Fitting a nanobody to a helical face of a Bacteroidota protein

A surface that mixes greasy and polar side chains poses a double problem: a binder has to cover the hydrocarbon while leaving each polar group either a partner or access to water. The target here, a cytoplasmic protein from Bacteroidota or possibly one domain of it, presents such a surface, with helical leucines and isoleucines alongside threonine, glutamate and asparagine.

Target sequence: MNPDILKEIITTPMPYGKYKGVMIADLPSHYLEWFSTQGFPKGKLGMLLATTFEIKTNGLQEIIDNLKSLVVSD

Starting nanobody: QLQLVESGGGLVQPGGSLRLSCEASGFTVGSYVMAWYRQAPGKQRELVAFIFRTGVTLYADSVKGRFTISRDNAKNTVYLQMNSLRPEDTAIYYCAKVGPGSGGGADYYWGKGTPVTVSS

Co-folded model of the target and the binder:
Amino acid sequence: MNPDILKEIITTPMPYGKYKGVMIADLPSHYLEWFSTQGFPKGKLGMLLATTFEIKTNGLQEIIDNLKSLVVSD
Amino acid sequence: QLQLVESGGGLVQPGGSLRLSCEASGFTVGSYVMAWYRQAPGKQRELVAFIFRTGVTLYADSVKGRFTISRDNAKNTVYLQMNSLRPEDTAIYYCAKVGPGSGGGADYYWGKGTPVTVSS
Repeated sequence: MNPDILKEIITTPMPYGKYKGVMIADLPSHYLEWFSTQGFPKGKLGMLLATTFEIKTNGLQEIIDNLKSLVVSD
Repeated sequence: QLQLVESGGGLVQPGGSLRLSCEASGFTVGSYVMAWYRQAPGKQRELVAFIFRTGVTLYADSVKGRFTISRDNAKNTVYLQMNSLRPEDTAIYYCAKVGPGSGGGADYYWGKGTPVTVSS
């Protein structure tokens, strides 16, 4: 695993769908849950979505908040 | 019955290496977020590393580039490879299983810990 992939959830916009353009870290939990029931896409997008879902469902939102404080100002 | 047993700690000189192991029973490590935390005397327990179900990892800045979390699903074990050890890495190292807690936070199931001392 690339140690920088976690930063990509706050800098990668959703490339399609209802929330196109929304950063993956900001996607609503119900949308991520829908992917979990249908299957996450293959490849990097699926990894980012699934990791974001894990973060939110395990109560680890603070990780996302800390990442945003370091990166969003760019 | 859930159990996490850490091993591999000990006394090591600065610049040395140790590999910690965390063997789990009662659940499959690959099905959960797993973590290493550490606690130095007189300090709060602090995050060292996460490994997510996806295999994505996260490290505290103080250990990034020196420590590597990994897992072996066949042995149901999580590892922490610690290189270039420094005296400030001295702590009791705890393995944890992470799950959702009540009220929107995380819930941790902690191992017993394994002590690491880095000293000349």

Residues are numbered sequentially along each chain, without an antibody numbering scheme. All structures and binding effects described here come from computation, with nothing measured. Each candidate makes one swap in the nanobody and is compared with the parent sequence, meaning the best design so far.

The first candidate changes tyrosine 108 to asparagine in CDR3, and predicted binding is reduced. Tyr108 only grazes the target's Leu60, and the asparagine cannot be placed with confidence, so the contacts offer little explanation. Tyrosine stays.

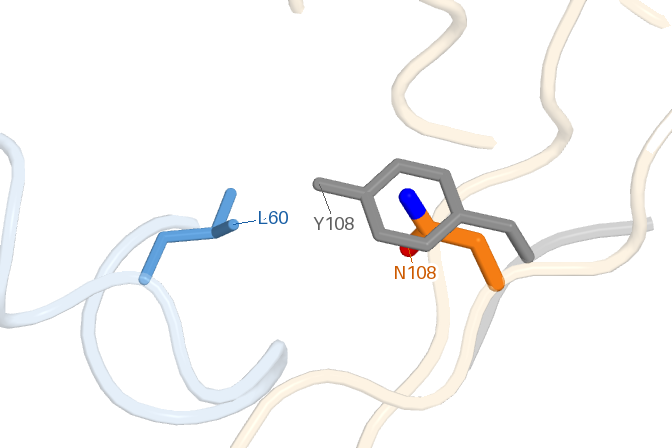
Tyrosine 108 to asparagine near target Leu60, with the old side chain in gray, the new one in orange and the target in blue. In every panel, a dashed line is a polar contact in that particular model; the text follows the consensus of the predictions, so the two can differ.

Swapping proline 100 to serine, also in CDR3, reduces predicted binding. The proline rests against the target's Asn58, whereas serine merely brushes Thr57 and Asn58. Elsewhere, the binder's Val56 loses contact with target Thr51. Proline's ring restricts the backbone and may help hold the loop in shape. It is retained.

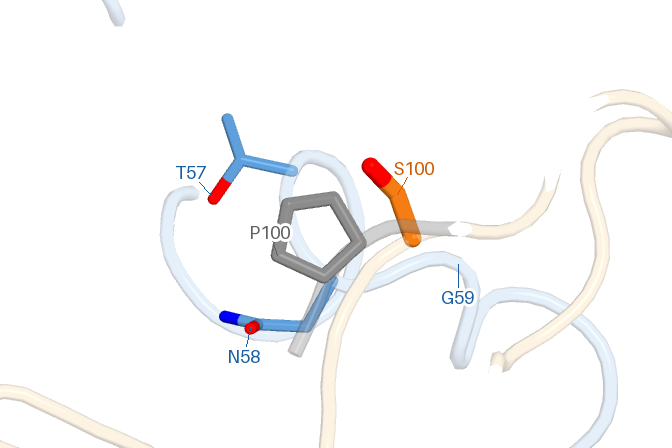
Proline 100 to serine, with target Thr57, Asn58 and Gly59.

In CDR2, changing arginine 53 to tyrosine leaves predicted binding reduced. Both residues lie against the target's Glu54 and make a backbone hydrogen bond to it, so the contacts do not distinguish them. A bulky ring may simply be a poor neighbor for this carboxylate. The swap is dropped.

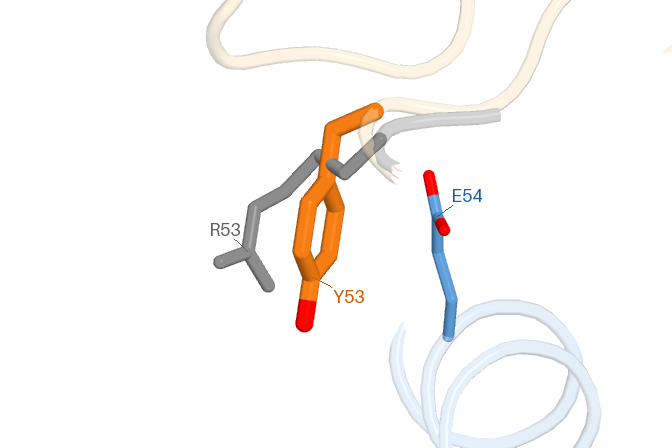
Arginine 53 to tyrosine beside target Glu54.

Changing arginine 53 to threonine improves predicted binding. Threonine preserves the packing and the backbone hydrogen bond with target Glu54, and its hydroxyl adds a second hydrogen bond to that residue. A short, well-placed donor appears to serve better here than a long, flexible side chain with a positive charge. Thr53 enters the parent sequence.

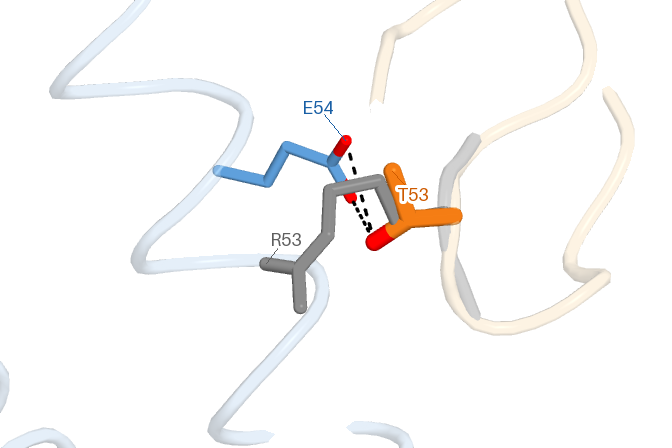
Arginine 53 to threonine beside target Glu54.

On this new background, proline 100 to serine is tried again, and predicted binding is reduced. Serine now forms a hydrogen bond to the backbone of target Thr57, but the packing on Asn58 is gone. The binder's Thr54 and Leu58 also lose their packing against target Thr51 and Ile63, respectively. The new bond apparently cannot make up for the looser fit, and proline stays.

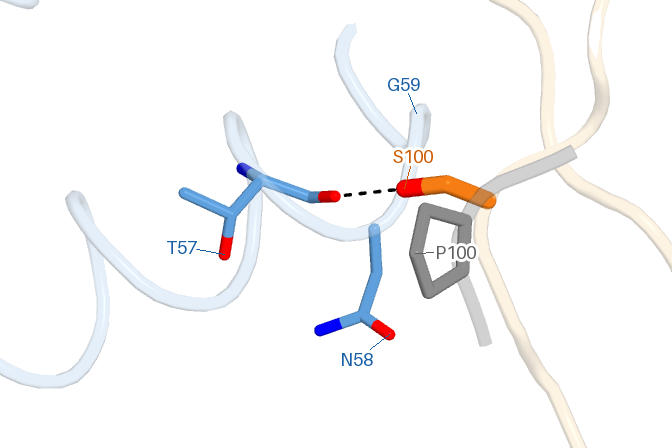
Proline 100 to serine, shown with target Thr57, Asn58 and Gly59.

With valine 56 to leucine in CDR2, predicted binding is improved. Either side chain meets the target's Ile5, Leu6, Met47 and Thr51, a largely nonpolar patch. Leucine has one more carbon and probably fills the space more fully, while the binder's Phe52 gains a contact with target Leu6. Leu56 is carried forward.

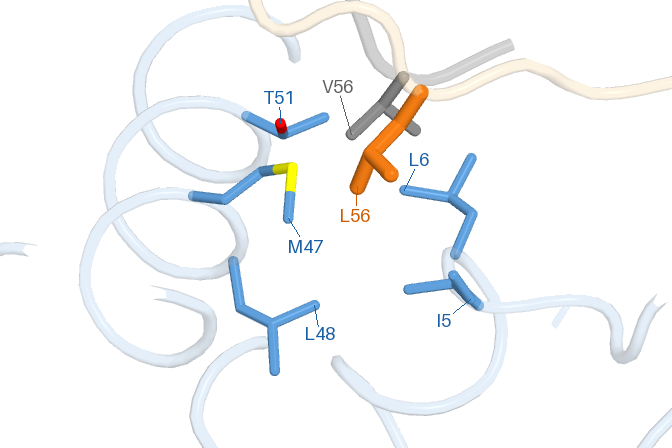
Valine 56 to leucine among target Ile5, Leu6, Met47, Leu48 and Thr51.

Swapping glycine 105 to alanine in CDR3 leaves predicted binding essentially unchanged. Both residues only skim the target's Asn58 and Gly59, so the added methyl group seems to find little to cover. The parent sequence keeps glycine.

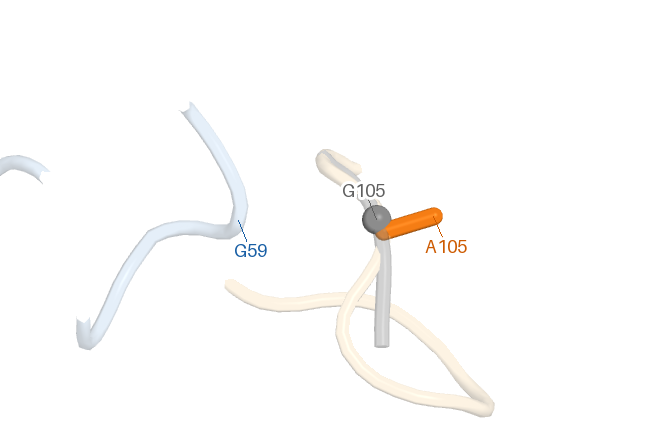
Glycine 105 to alanine near target Gly59.

The next candidate takes glycine 99 to glutamate in the same loop, and predicted binding is about the same. Contact with target Asn58 remains marginal. A hydrogen bond between the backbones of binder Ala106 and target Gly59 disappears, suggesting that this bond is dispensable. The swap is not kept.

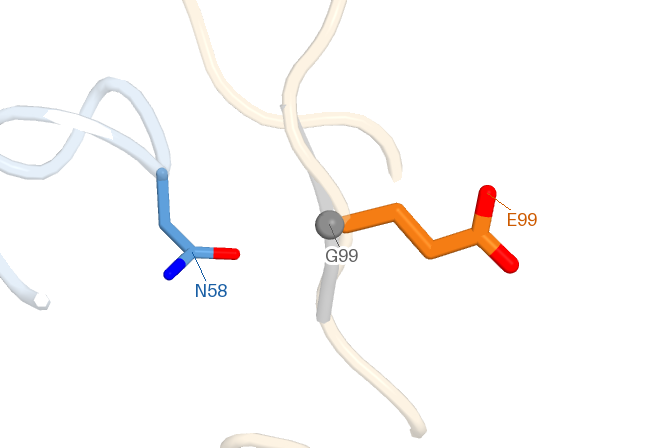
Glycine 99 to glutamate near target Asn58.

Changing tyrosine 108 to histidine reduces predicted binding. The light touch on target Leu60 gives way to no consistent target contact. So faint an interaction is a thin explanation, but a smaller, more polar ring evidently does not stand in for tyrosine, which remains.

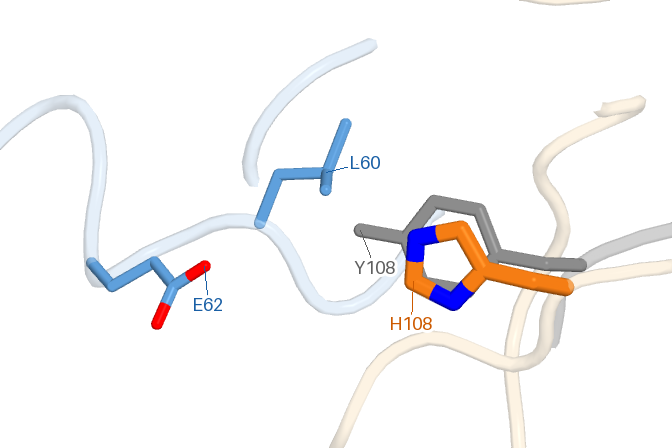
Tyrosine 108 to histidine, with target Leu60 and Glu62.

In CDR1, valine 33 to serine greatly reduces predicted binding. Valine sits against target Glu54, and serine replaces that packing with a hydrogen bond. Glutamate has a hydrocarbon stem as well as a charged tip, and this position may be better placed to provide nonpolar cover. Valine could also support the neighboring binder loops. It is retained.

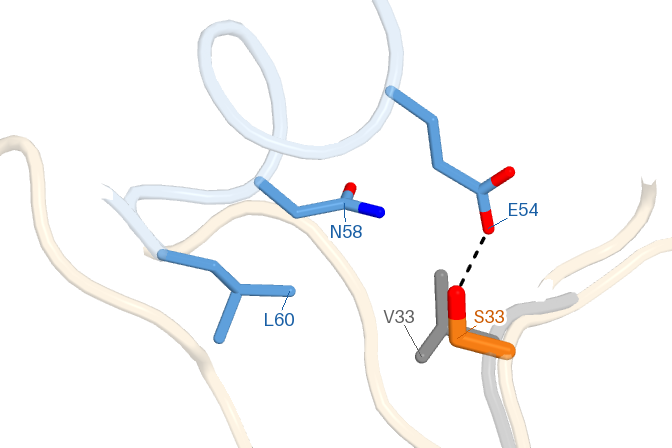
Valine 33 to serine, with target Glu54, Asn58 and Leu60.

In CDR2, leucine 58 to tyrosine greatly improves predicted binding. Tyrosine maintains the contacts with target Leu6 and Ile63 and reaches on to Leu67, so broader coverage of the hydrophobic surface is the likely reason. The gain comes even though the binder's Ala106 loses both its backbone hydrogen bond with target Gly59 and its contact with Leu60. Tyr58 joins the parent sequence.

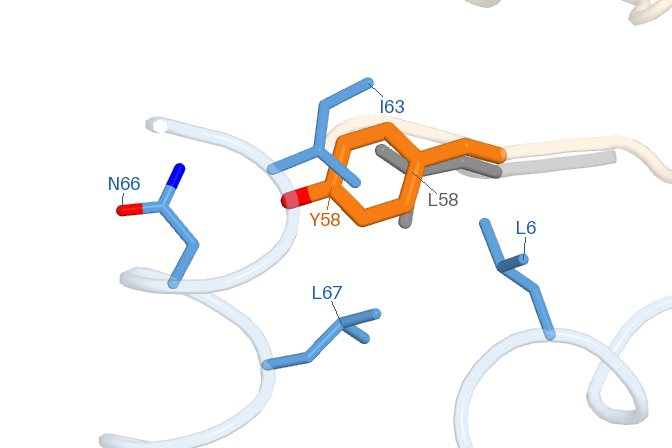
Leucine 58 to tyrosine among target Leu6, Ile63, Asn66 and Leu67.

When the swap is phenylalanine 52 to tryptophan, also in CDR2, predicted binding is reduced. Phenylalanine already touches the target's Leu6, Thr51, Glu54 and Ile55. Tryptophan meets these along with Leu60 and Ile63, but having more neighbors need not mean fitting better: the larger ring may crowd the middle of the interface. Phe52 stays.

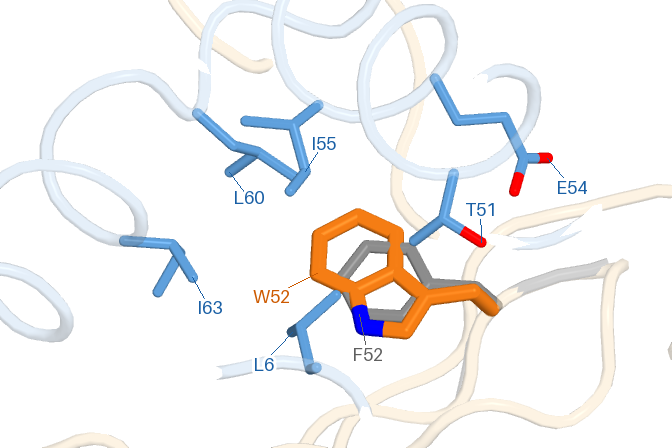
Phenylalanine 52 to tryptophan among target Leu6, Thr51, Glu54, Ile55, Leu60 and Ile63.

Tyrosine 108 to asparagine returns on the current parent sequence, and predicted binding is reduced. Asparagine makes no lasting contact in place of the glancing one with target Leu60. The binder's Val98 picks up target Asn58, while its Phe52 loses target Leu6. These shifts hint that Tyr108 acts indirectly, perhaps by organizing the loops, and it is kept.

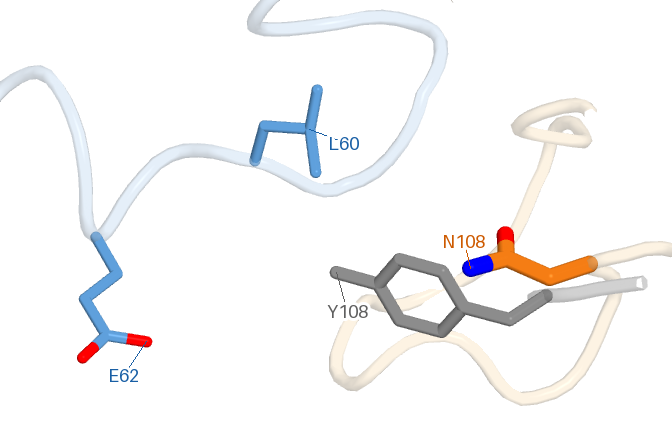
Tyrosine 108 to asparagine, with target Leu60 and Glu62.

Swapping leucine 56 to serine brings a large reduction in predicted binding. Serine forms a hydrogen bond to target Thr51 but gives up the packing against Ile5, Leu6, Met47 and Thr51. A small hydroxyl-bearing side chain presumably leaves this greasy patch poorly covered. Leucine remains.

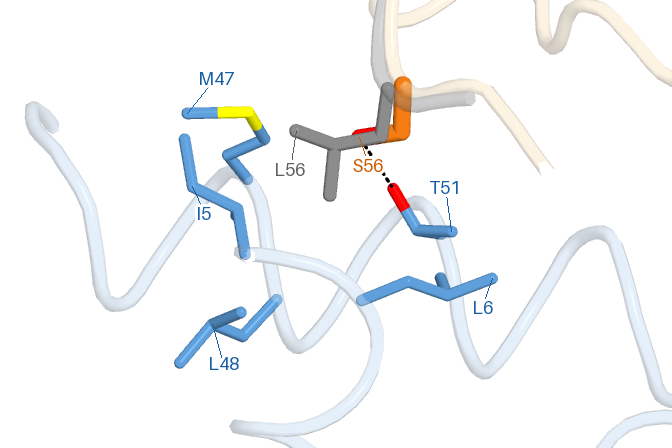
Leucine 56 to serine among target Ile5, Leu6, Met47, Leu48 and Thr51.

With glycine 99 to asparagine, predicted binding is effectively unchanged. The position still hardly reaches target Asn58. Around it, the binder's Val98 shifts from target Leu60 to Asn58, and binder Gly101 and Ala106 gain backbone hydrogen bonds with target Thr57 and Gly59, respectively. The rearrangement brings no clear net benefit, so glycine stays.

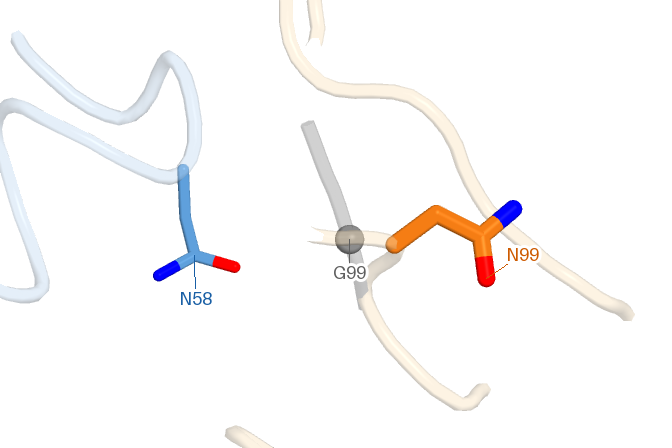
Glycine 99 to asparagine near target Asn58.

Changing phenylalanine 52 to isoleucine leaves predicted binding sharply reduced. Isoleucine holds on to target Glu54 but no longer reaches Leu6, Thr51 or Ile55. The binder's Phe50 also loses target Leu60, and its Thr54 loses both the contact with target Ala50 and the hydrogen bond to Thr51. New contacts from binder Val33, Leu47 and Ala106 to target Asn58, Ile63 and Gly59, respectively, do not compensate. The flat phenyl ring seems to seat the surrounding interface in a way that a shorter, branched side chain cannot, and the swap is dropped.

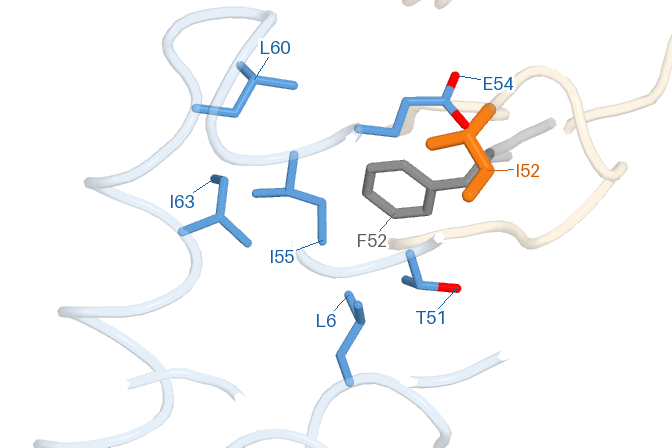
Phenylalanine 52 to isoleucine among target Leu6, Thr51, Glu54, Ile55, Leu60 and Ile63.

The best design overall combines arginine 53 to threonine, valine 56 to leucine and leucine 58 to tyrosine, all in CDR2. Its predicted binding is greatly improved over the starting nanobody, and its interface is modelled with confidence.

Final sequence: QLQLVESGGGLVQPGGSLRLSCEASGFTVGSYVMAWYRQAPGKQRELVAFIFTTGLTYYADSVKGRFTISRDNAKNTVYLQMNSLRPEDTAIYYCAKVGPGSGGGADYYWGKGTPVTVSS

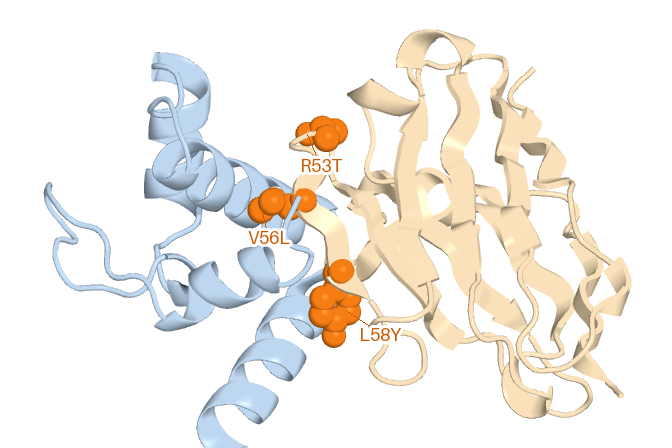
The final complex, with the target in pale blue, the binder in pale orange and the changed side chains Thr53, Leu56 and Tyr58 as orange spheres.

For this target, the predictions favor a CDR2 that covers the nonpolar face with closely fitted side chains. That means phenylalanine at binder position 52 against target Leu6, Thr51, Glu54 and Ile55, leucine at 56 against the patch around Ile5 and Met47, and tyrosine at 58 spanning Leu6, Ile63 and Leu67. Around target Glu54, they favor a short hydrogen-bond donor at binder position 53 and nonpolar valine at 33. The final model also places binder Phe50 on target Leu60 and Ile63 and binder Tyr59 on target Pro3, with a hydrogen bond from binder Thr54 to target Thr51 and a salt bridge from framework Lys64 to target Asp4, although no swap tests these positions.

In CDR3, the predictions favor keeping Pro100 and Tyr108, while the side chains tried at 99 and 105 offer no clear gain. They disfavor tyrosine at 53, either tryptophan or isoleucine at 52, and serine at 33, 56 or 100. Across these candidates, a new side-chain hydrogen bond improves predicted binding when it adds to existing packing, and falls short when it replaces that packing.